Researcher: The target is a DUF7508 domain-containing protein from Nitrososphaerota.

Target sequence: MSEEQQQQWSEWLDFDRAHVDSVPEAAGVYLMHASMKVMRIGGSDNVRKSLYELLADPCASKAKRFHYMLTQSHASVAEQLLQDYKEKHQGKLPACMEK

Starting minibinder: GFTEEEKKEIRKALNLIVEYLKALEKGDKKKMRKIHKQLEEIDEDSIVEAFGLAYKEKGISEKKLRNILMNMGEEYMGLSQAEYIWEKIKKLIQ

Structure prediction before any mutation:
């Protein structure tokens, strides 16, 4: 029997190396915030690896906190989260995802 | 203590919170979105302090302040993040 990953968001964590160290190497989605602003919404086969890379990203590194949800449906969940965001923000993507 | 620059930012946030409440009570969604975009550029500590002043100086009830923040969460920033920030505000207004 394969155990499903929890489908609950983690607690909000400060966005730094120490807290990213606590993130499982598993598929999932994540949200990143600075103040009242959504900085980035994403999905990954390995959320810890993705978050490590984002510590060096010029935009995402400005996030104050993040949380994640482990799911093998990460691509579809991430797309739904982005569509929900777009509906509320006149079709715009989160700040670190606009070109 | 806050610096003079921080005090100005806190006052700007306070004014935006009061205007958001007025817009929310009128159902003026265009104004609410415009105000939220300005709040997005304000430091979180200043926003938390401004909510405290809205309680203490403007007499806005705890329930109304929570409703403002949850409404912004529902419409723009996400309820989970709004609840996280609300817990900071609760500690301040006790």
């Amino acid at each position: 029997m394969s155990e499903e990953q929890q489908q609950q968001w983690s607690e909000w964590l400060d966005f730094d190396r120490a807290h990213v160290d606590s993130v499982p190497e598993a598929a999932g989605v994540y949200l990143m915030h600075a103040s009242m602003k959504v900085m980035r919404i994403g999905g990954s086969d390995n959320v810890r690896k993705s978050l490590y890379e984002l510590l060096a990203d010029p935009c995402a590194s400005k996030a104050k906190r993040f949380h994640y949800m482990l799911t093998q449906s990460h691509a579809s969940v991430a797309e739904q989260l982005l569509q929900d965001y777009k509906e509320k923000h006149q079709g715009k993507l989160p700040a670190c995802m606009e070109k | 203590g806050f610096t003079e620059e921080e005090k100005k930012e806190i006052r700007k946030a306070l004014n935006l919170i009061v205007e958001y409440l007025k817009a929310l009570e009128k159902g003026d969604k265009k104004k609410m979105r415009k105000i939220h975009k300005q709040l997005e550029e304000i430091d979180e500590d200043s926003i938390v302090e401004a909510f405290g002043l809205a309680y203490k100086e403007k007499g806005i009830s705890e329930k109304k302040l929570r409703n403002i923040l949850m409404n912004m969460g529902e419409e723009y920033m996400g309820l989970s993040q709004a609840e996280y920030i609300w817990e900071k505000i609760k500690k301040l207004i006790q």

Modeller: All structures and binding changes here are computed, not measured, and reflect how a structure prediction model rates each variant's interface.

Researcher: What does mutating the binder's isoleucine 42 to histidine do?

Modeller: The variant is predicted to bind worse, so the starting design remains the parent. Either residue at this loop position makes a backbone hydrogen bond to target Ser35, but the binder's Glu44 loses its own backbone bond to that serine. Histidine may unsettle the neighbouring backbone.

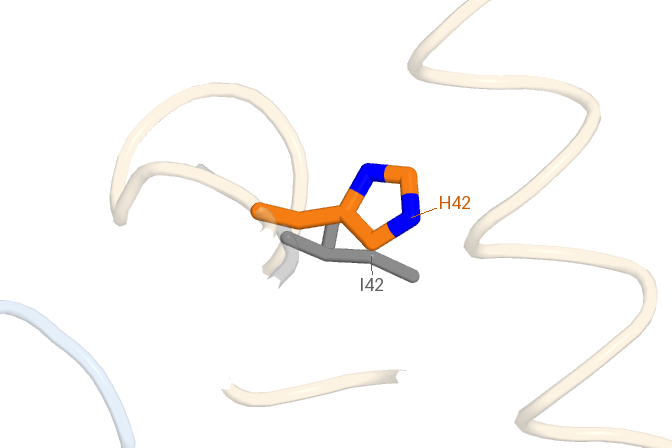
Isoleucine 42 to histidine, with the old side chain gray and the new one orange; target residues, blue in close-ups, are too distant to appear here. Only one of the repeated predictions is pictured each time, with dashes for its possible hydrogen bonds; the text goes by what most predictions agree on, which may be fewer bonds.

Researcher: And aspartate 43 to histidine, in the same loop?

Modeller: The predicted effect is negative. Asp43 forms a salt bridge with target Lys64, whereas histidine only grazes target Ser35. A mostly neutral ring is probably a poor substitute for a carboxylate beside that lysine, and the parent keeps its aspartate.

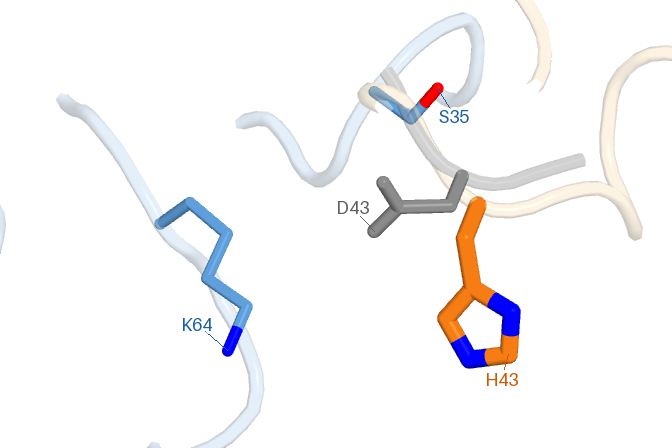
Aspartate 43 to histidine, with target Ser35 and Lys64.

Researcher: How does histidine 36 to phenylalanine fare, in the binder's second helix?

Modeller: It is computed to be favorable, and this variant becomes the parent. Histidine hardly reaches target Met36, while phenylalanine rests against it. A nonpolar ring suits methionine's flexible, hydrophobic side chain, and that gain appears to outweigh the loss of the backbone hydrogen bonds from binder Ile42 and Glu44 to target Ser35.

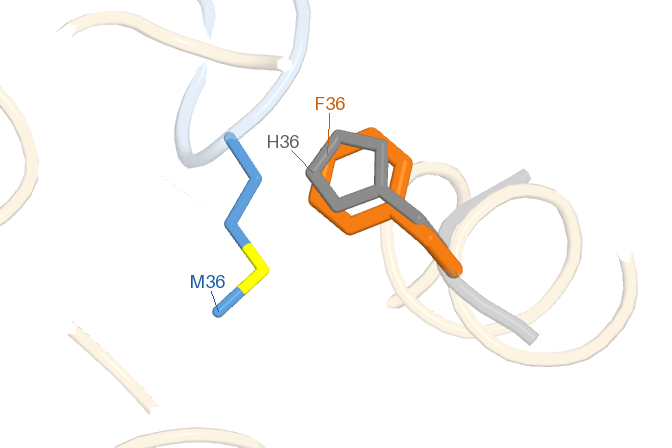
Histidine 36 to phenylalanine, with target Met36.

Researcher: With Phe36 in place, what about glutamine 38 to glutamate?

Modeller: Predicted binding is essentially unchanged, and the mutation is not kept. Although this position is also in the second helix, neither side chain makes a lasting contact with the target, so the added charge has no evident partner.

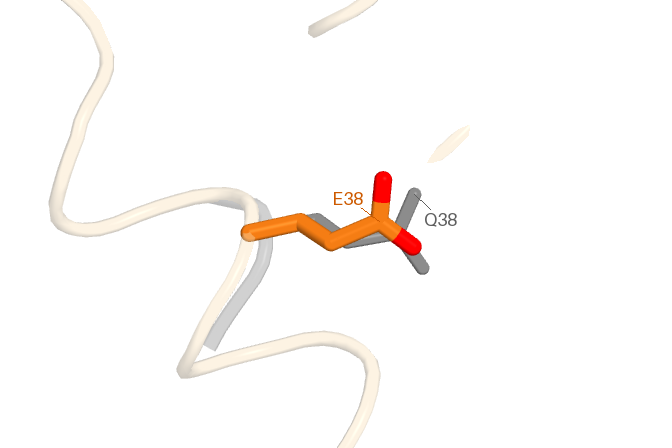
Glutamine 38 to glutamate, with no target residue near enough to show.

Researcher: Back in the loop, what comes of isoleucine 42 to glutamine?

Modeller: The predicted effect is neutral, so Ile42 stays. Both side chains only brush target Ser35. Elsewhere, binder Gln81 loses its hydrogen bond to the backbone of that serine, at no apparent cost.

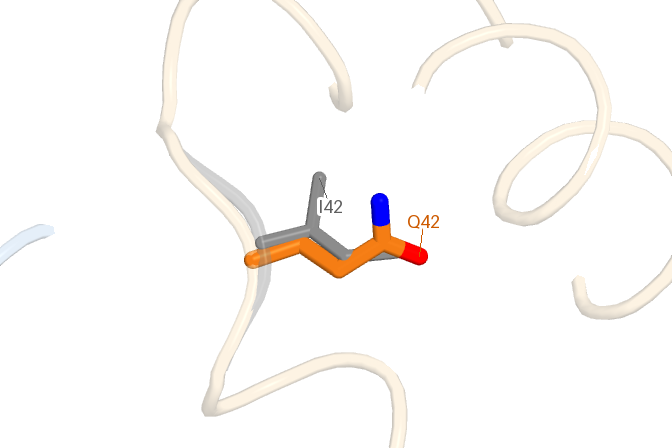
Isoleucine 42 to glutamine, with no target residue within drawing range.

Researcher: What happens with serine 80 to phenylalanine, in the binder's fifth helix?

Modeller: The modelled interaction gets much weaker. Ser80 sits against target Trp12 and hydrogen-bonds to it. Phenylalanine gives that up and lies against target Trp9 and His67 instead. Binder Met77 also loses a backbone hydrogen bond to target His33, though Ile42 regains its bond to target Ser35. The site seems to suit a small polar residue, and serine stays.

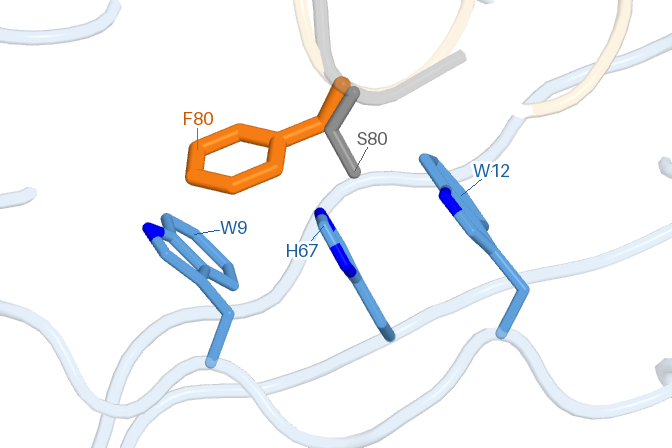
Serine 80 to phenylalanine, with target Trp9, Trp12 and His67.

Researcher: And glutamate 74 to aspartate, in the fourth helix?

Modeller: It is predicted to bind about as well as the parent, which is retained. Both residues make a backbone hydrogen bond to target Lys88, and a main-chain contact plausibly cares little about a shorter side chain.

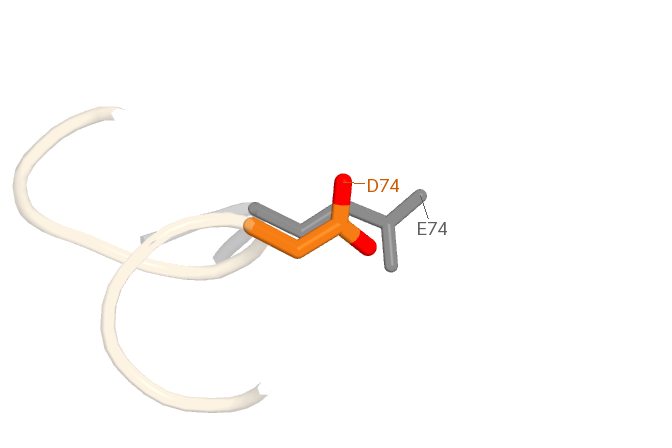
Glutamate 74 to aspartate, with no target residue close enough to draw.

Researcher: What if the binder's phenylalanine 36 goes to methionine?

Modeller: That mutation is computed to be unfavorable. The new side chain makes only glancing contact with target Met36, and binder Arg33 loses its hydrogen bond to the backbone of target Lys88. Being hydrophobic is apparently not enough here, and the broad, rigid ring may fit better. Phe36 is carried forward.

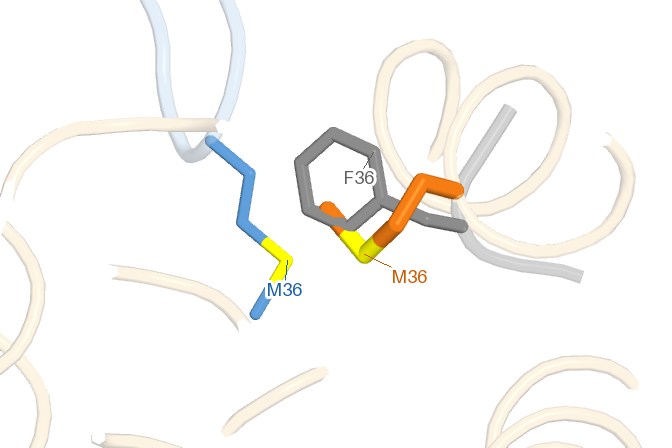
Binder phenylalanine 36 to methionine, with the target's own Met36.

Researcher: How does the trial of glutamate 75 to tryptophan turn out?

Modeller: The modelled interaction gets weaker, so Glu75 stays. This fourth-helix position only skims target Lys88 with either residue, so the large ring adds no real packing. Binder Gln81 picks up contact with target Arg65 and loses its bond to the target's Ser35 backbone. That bond also disappears in the neutral Gln42 variant, so the contacts leave this result unexplained.

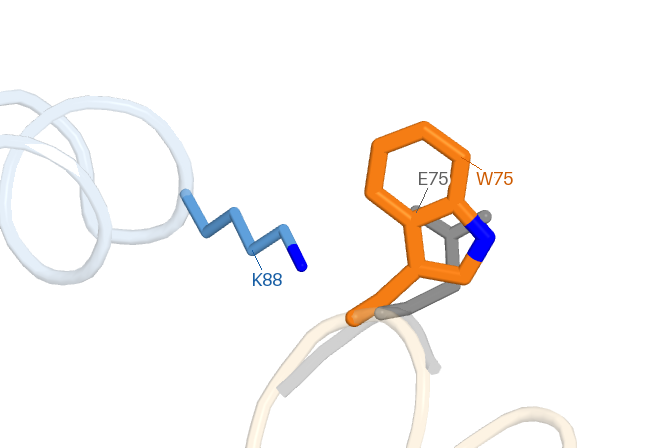
Glutamate 75 to tryptophan, with target Lys88.

Researcher: What about glutamate 41 to valine, in the second helix?

Modeller: This variant is predicted to bind worse and is set aside. Glu41 lies along target Lys37 and forms a salt bridge with it, while the short, uncharged valine scarcely reaches it. Binder Ile47 also loses contact with target Met36. The missing charge pair is a likely cause.

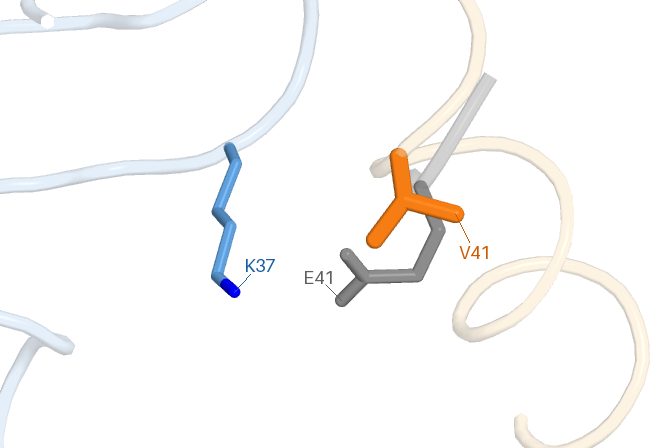
Glutamate 41 to valine, with target Lys37.

Researcher: And tyrosine 84 to phenylalanine, in the fifth helix?

Modeller: The modelled interaction holds steady, and the parent keeps tyrosine. Either ring settles against target Trp12 and Arg65, which suggests that in this parent the aromatic surface matters more than the hydroxyl.

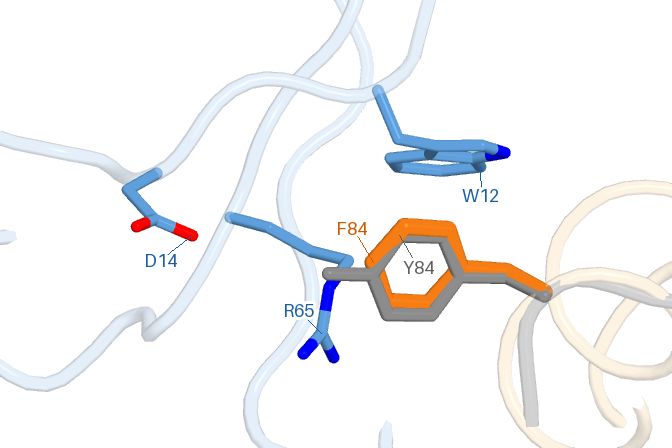
Tyrosine 84 to phenylalanine, with target Trp12, Asp14 and Arg65.

Researcher: What does glutamate 40 to isoleucine do?

Modeller: The predicted effect is strongly negative, and Glu40 stays. From the second helix, the glutamate lies against target Met36 and Lys37. With isoleucine, the binder cannot be placed reliably on the target, so there are no new contacts to interpret. A flexible acidic chain may suit the nearby lysine better than a branched nonpolar one, but that is conjecture.

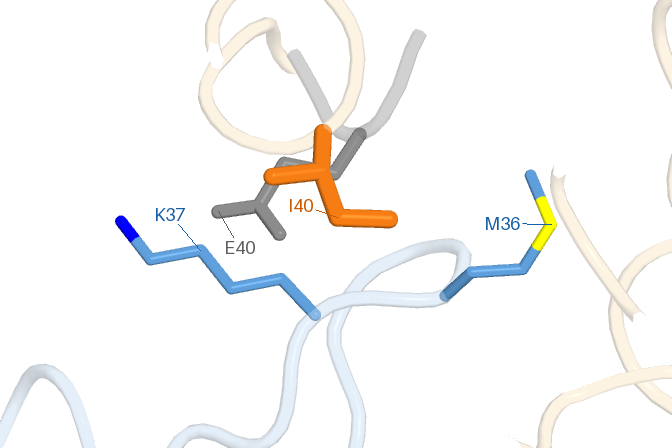
Glutamate 40 to isoleucine, with target Met36 and Lys37.

Researcher: How about methionine 77 to isoleucine, in the fourth helix?

Modeller: It is computed to be unfavorable and is dropped. Isoleucine still contacts target Met36 but loses the backbone hydrogen bond to target His33, perhaps because branching near the main chain shifts the helix. Binder Ile42 and Glu44 regain their backbone bonds to target Ser35, and Asp43 its salt bridge with target Lys64, yet these evidently do not compensate.

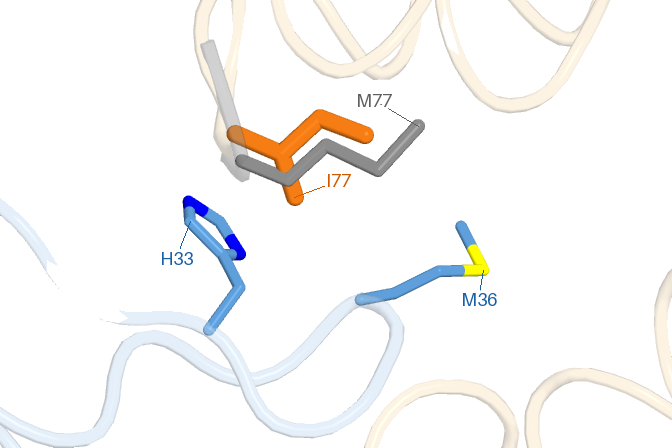
Methionine 77 to isoleucine, with target His33 and Met36.

Researcher: What is the outcome for serine 80 to tryptophan?

Modeller: The design is predicted to bind far worse, so serine remains. Tryptophan spreads over target Trp9, Trp12 and His67, but the hydrogen bond to Trp12 is gone, as is the one from binder Arg33 to the target's Lys88 backbone. As with phenylalanine, extra aromatic contact seems unable to replace a small, well-placed hydroxyl.

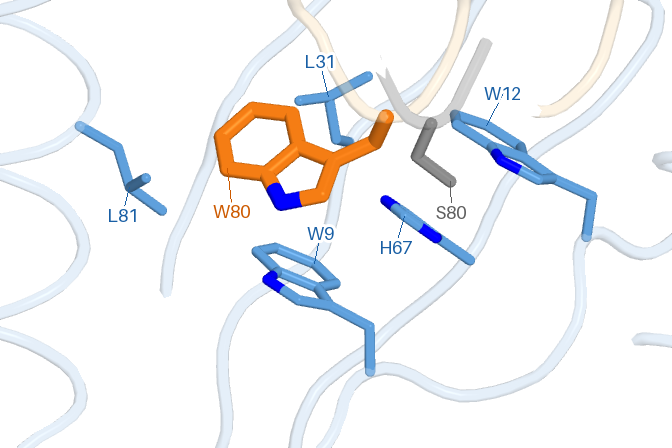
Serine 80 to tryptophan, with target Trp9, Trp12, Leu31, His67 and Leu81.

Researcher: And methionine 77 to serine?

Modeller: Predicted binding is about level with the parent, so Met77 stays. Serine preserves both the contact with target Met36 and the backbone bond to target His33, and binder Ile42 recovers its bond to target Ser35. Set beside isoleucine, this suggests that backbone geometry matters more here than side-chain size.

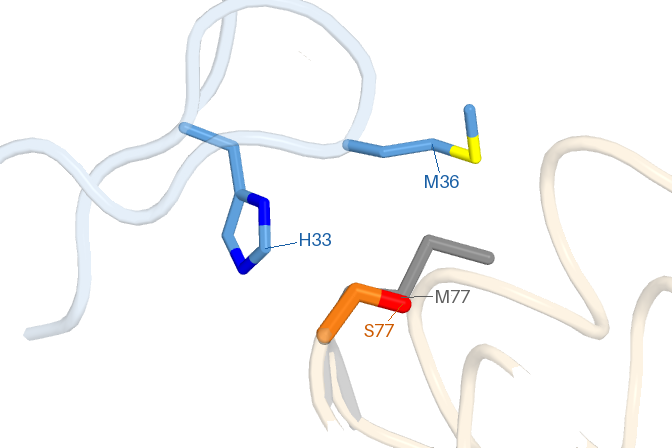
Methionine 77 to serine, with target His33 and Met36.

Researcher: What happens with glutamine 81 to tyrosine, in the fifth helix?

Modeller: The modelled interaction gets much stronger, making this the new parent. Glutamine contacts target Trp12 and His33 and hydrogen-bonds to the Ser35 backbone. Tyrosine does all of that and also presses against target Ser35, Met36 and Arg65. Binder Ile42 and Glu44 regain their backbone bonds to Ser35 too. The ring probably fills the site more completely, while its hydroxyl takes over the amide's polar role.

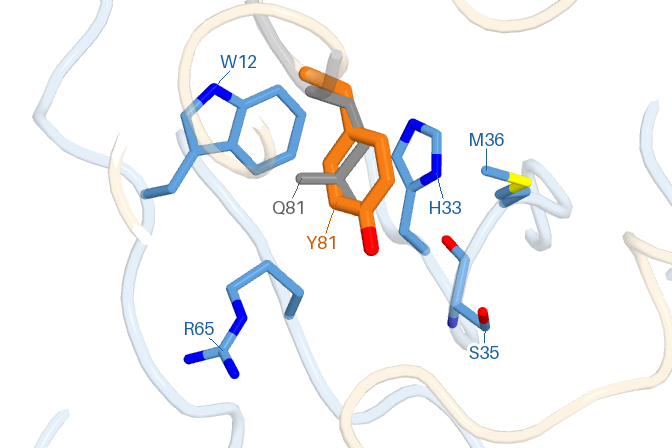
Glutamine 81 to tyrosine, with target Trp12, His33, Ser35, Met36 and Arg65.

Researcher: On that parent, what does glutamate 44 to arginine do?

Modeller: It is computed to be highly unfavorable and is not adopted. Glu44, in the third helix, rests on target Ser35, makes a backbone hydrogen bond to it, and forms a salt bridge with target Arg65. The arginine variant yields no trustworthy arrangement of the complex. Repulsion from Arg65 is a reasonable inference, though there are no contacts to confirm it.

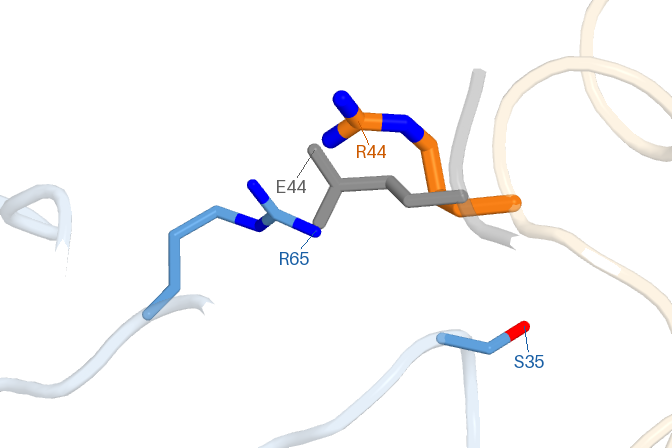
Glutamate 44 to arginine, with target Ser35 and Arg65.

Researcher: Which design comes out best overall?

Modeller: The one combining histidine 36 to phenylalanine with glutamine 81 to tyrosine. It is predicted to bind far better than the starting design, and its interface is modelled with confidence.

Final sequence: GFTEEEKKEIRKALNLIVEYLKALEKGDKKKMRKIFKQLEEIDEDSIVEAFGLAYKEKGISEKKLRNILMNMGEEYMGLSYAEYIWEKIKKLIQ

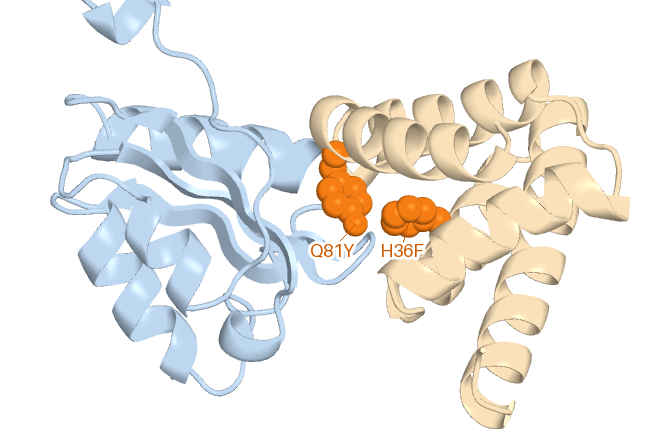
The final complex, with the target pale blue, the binder pale orange and the mutated side chains, Phe36 and Tyr81, as orange spheres.

Researcher: So what does this target want from a binder?

Modeller: The predictions favor aromatic packing around target Met36: phenylalanine at binder position 36, and tyrosine at 81, which also reaches target Trp12, His33 and Arg65 and bonds to the Ser35 backbone. Beside target Trp12, they favor a small hydrogen-bonding residue at binder position 80 and accept either tyrosine or phenylalanine at 84.

They also favor acidic residues facing the target's positive charges, with binder Glu40 and Glu41 at target Lys37, Asp43 at Lys64, and Glu44 at Arg65. Positions that bond through the backbone allow some latitude, tolerating glutamine at 42, aspartate at 74 and serine at 77, though not histidine at 42 or isoleucine at 77.

The largest predicted penalties come from bulky aromatics at 80, isoleucine at 40 and charge reversal at 44. Methionine at 36 and tryptophan at 75 are disfavored too, so hydrophobic bulk appears to help only where its shape fits the target.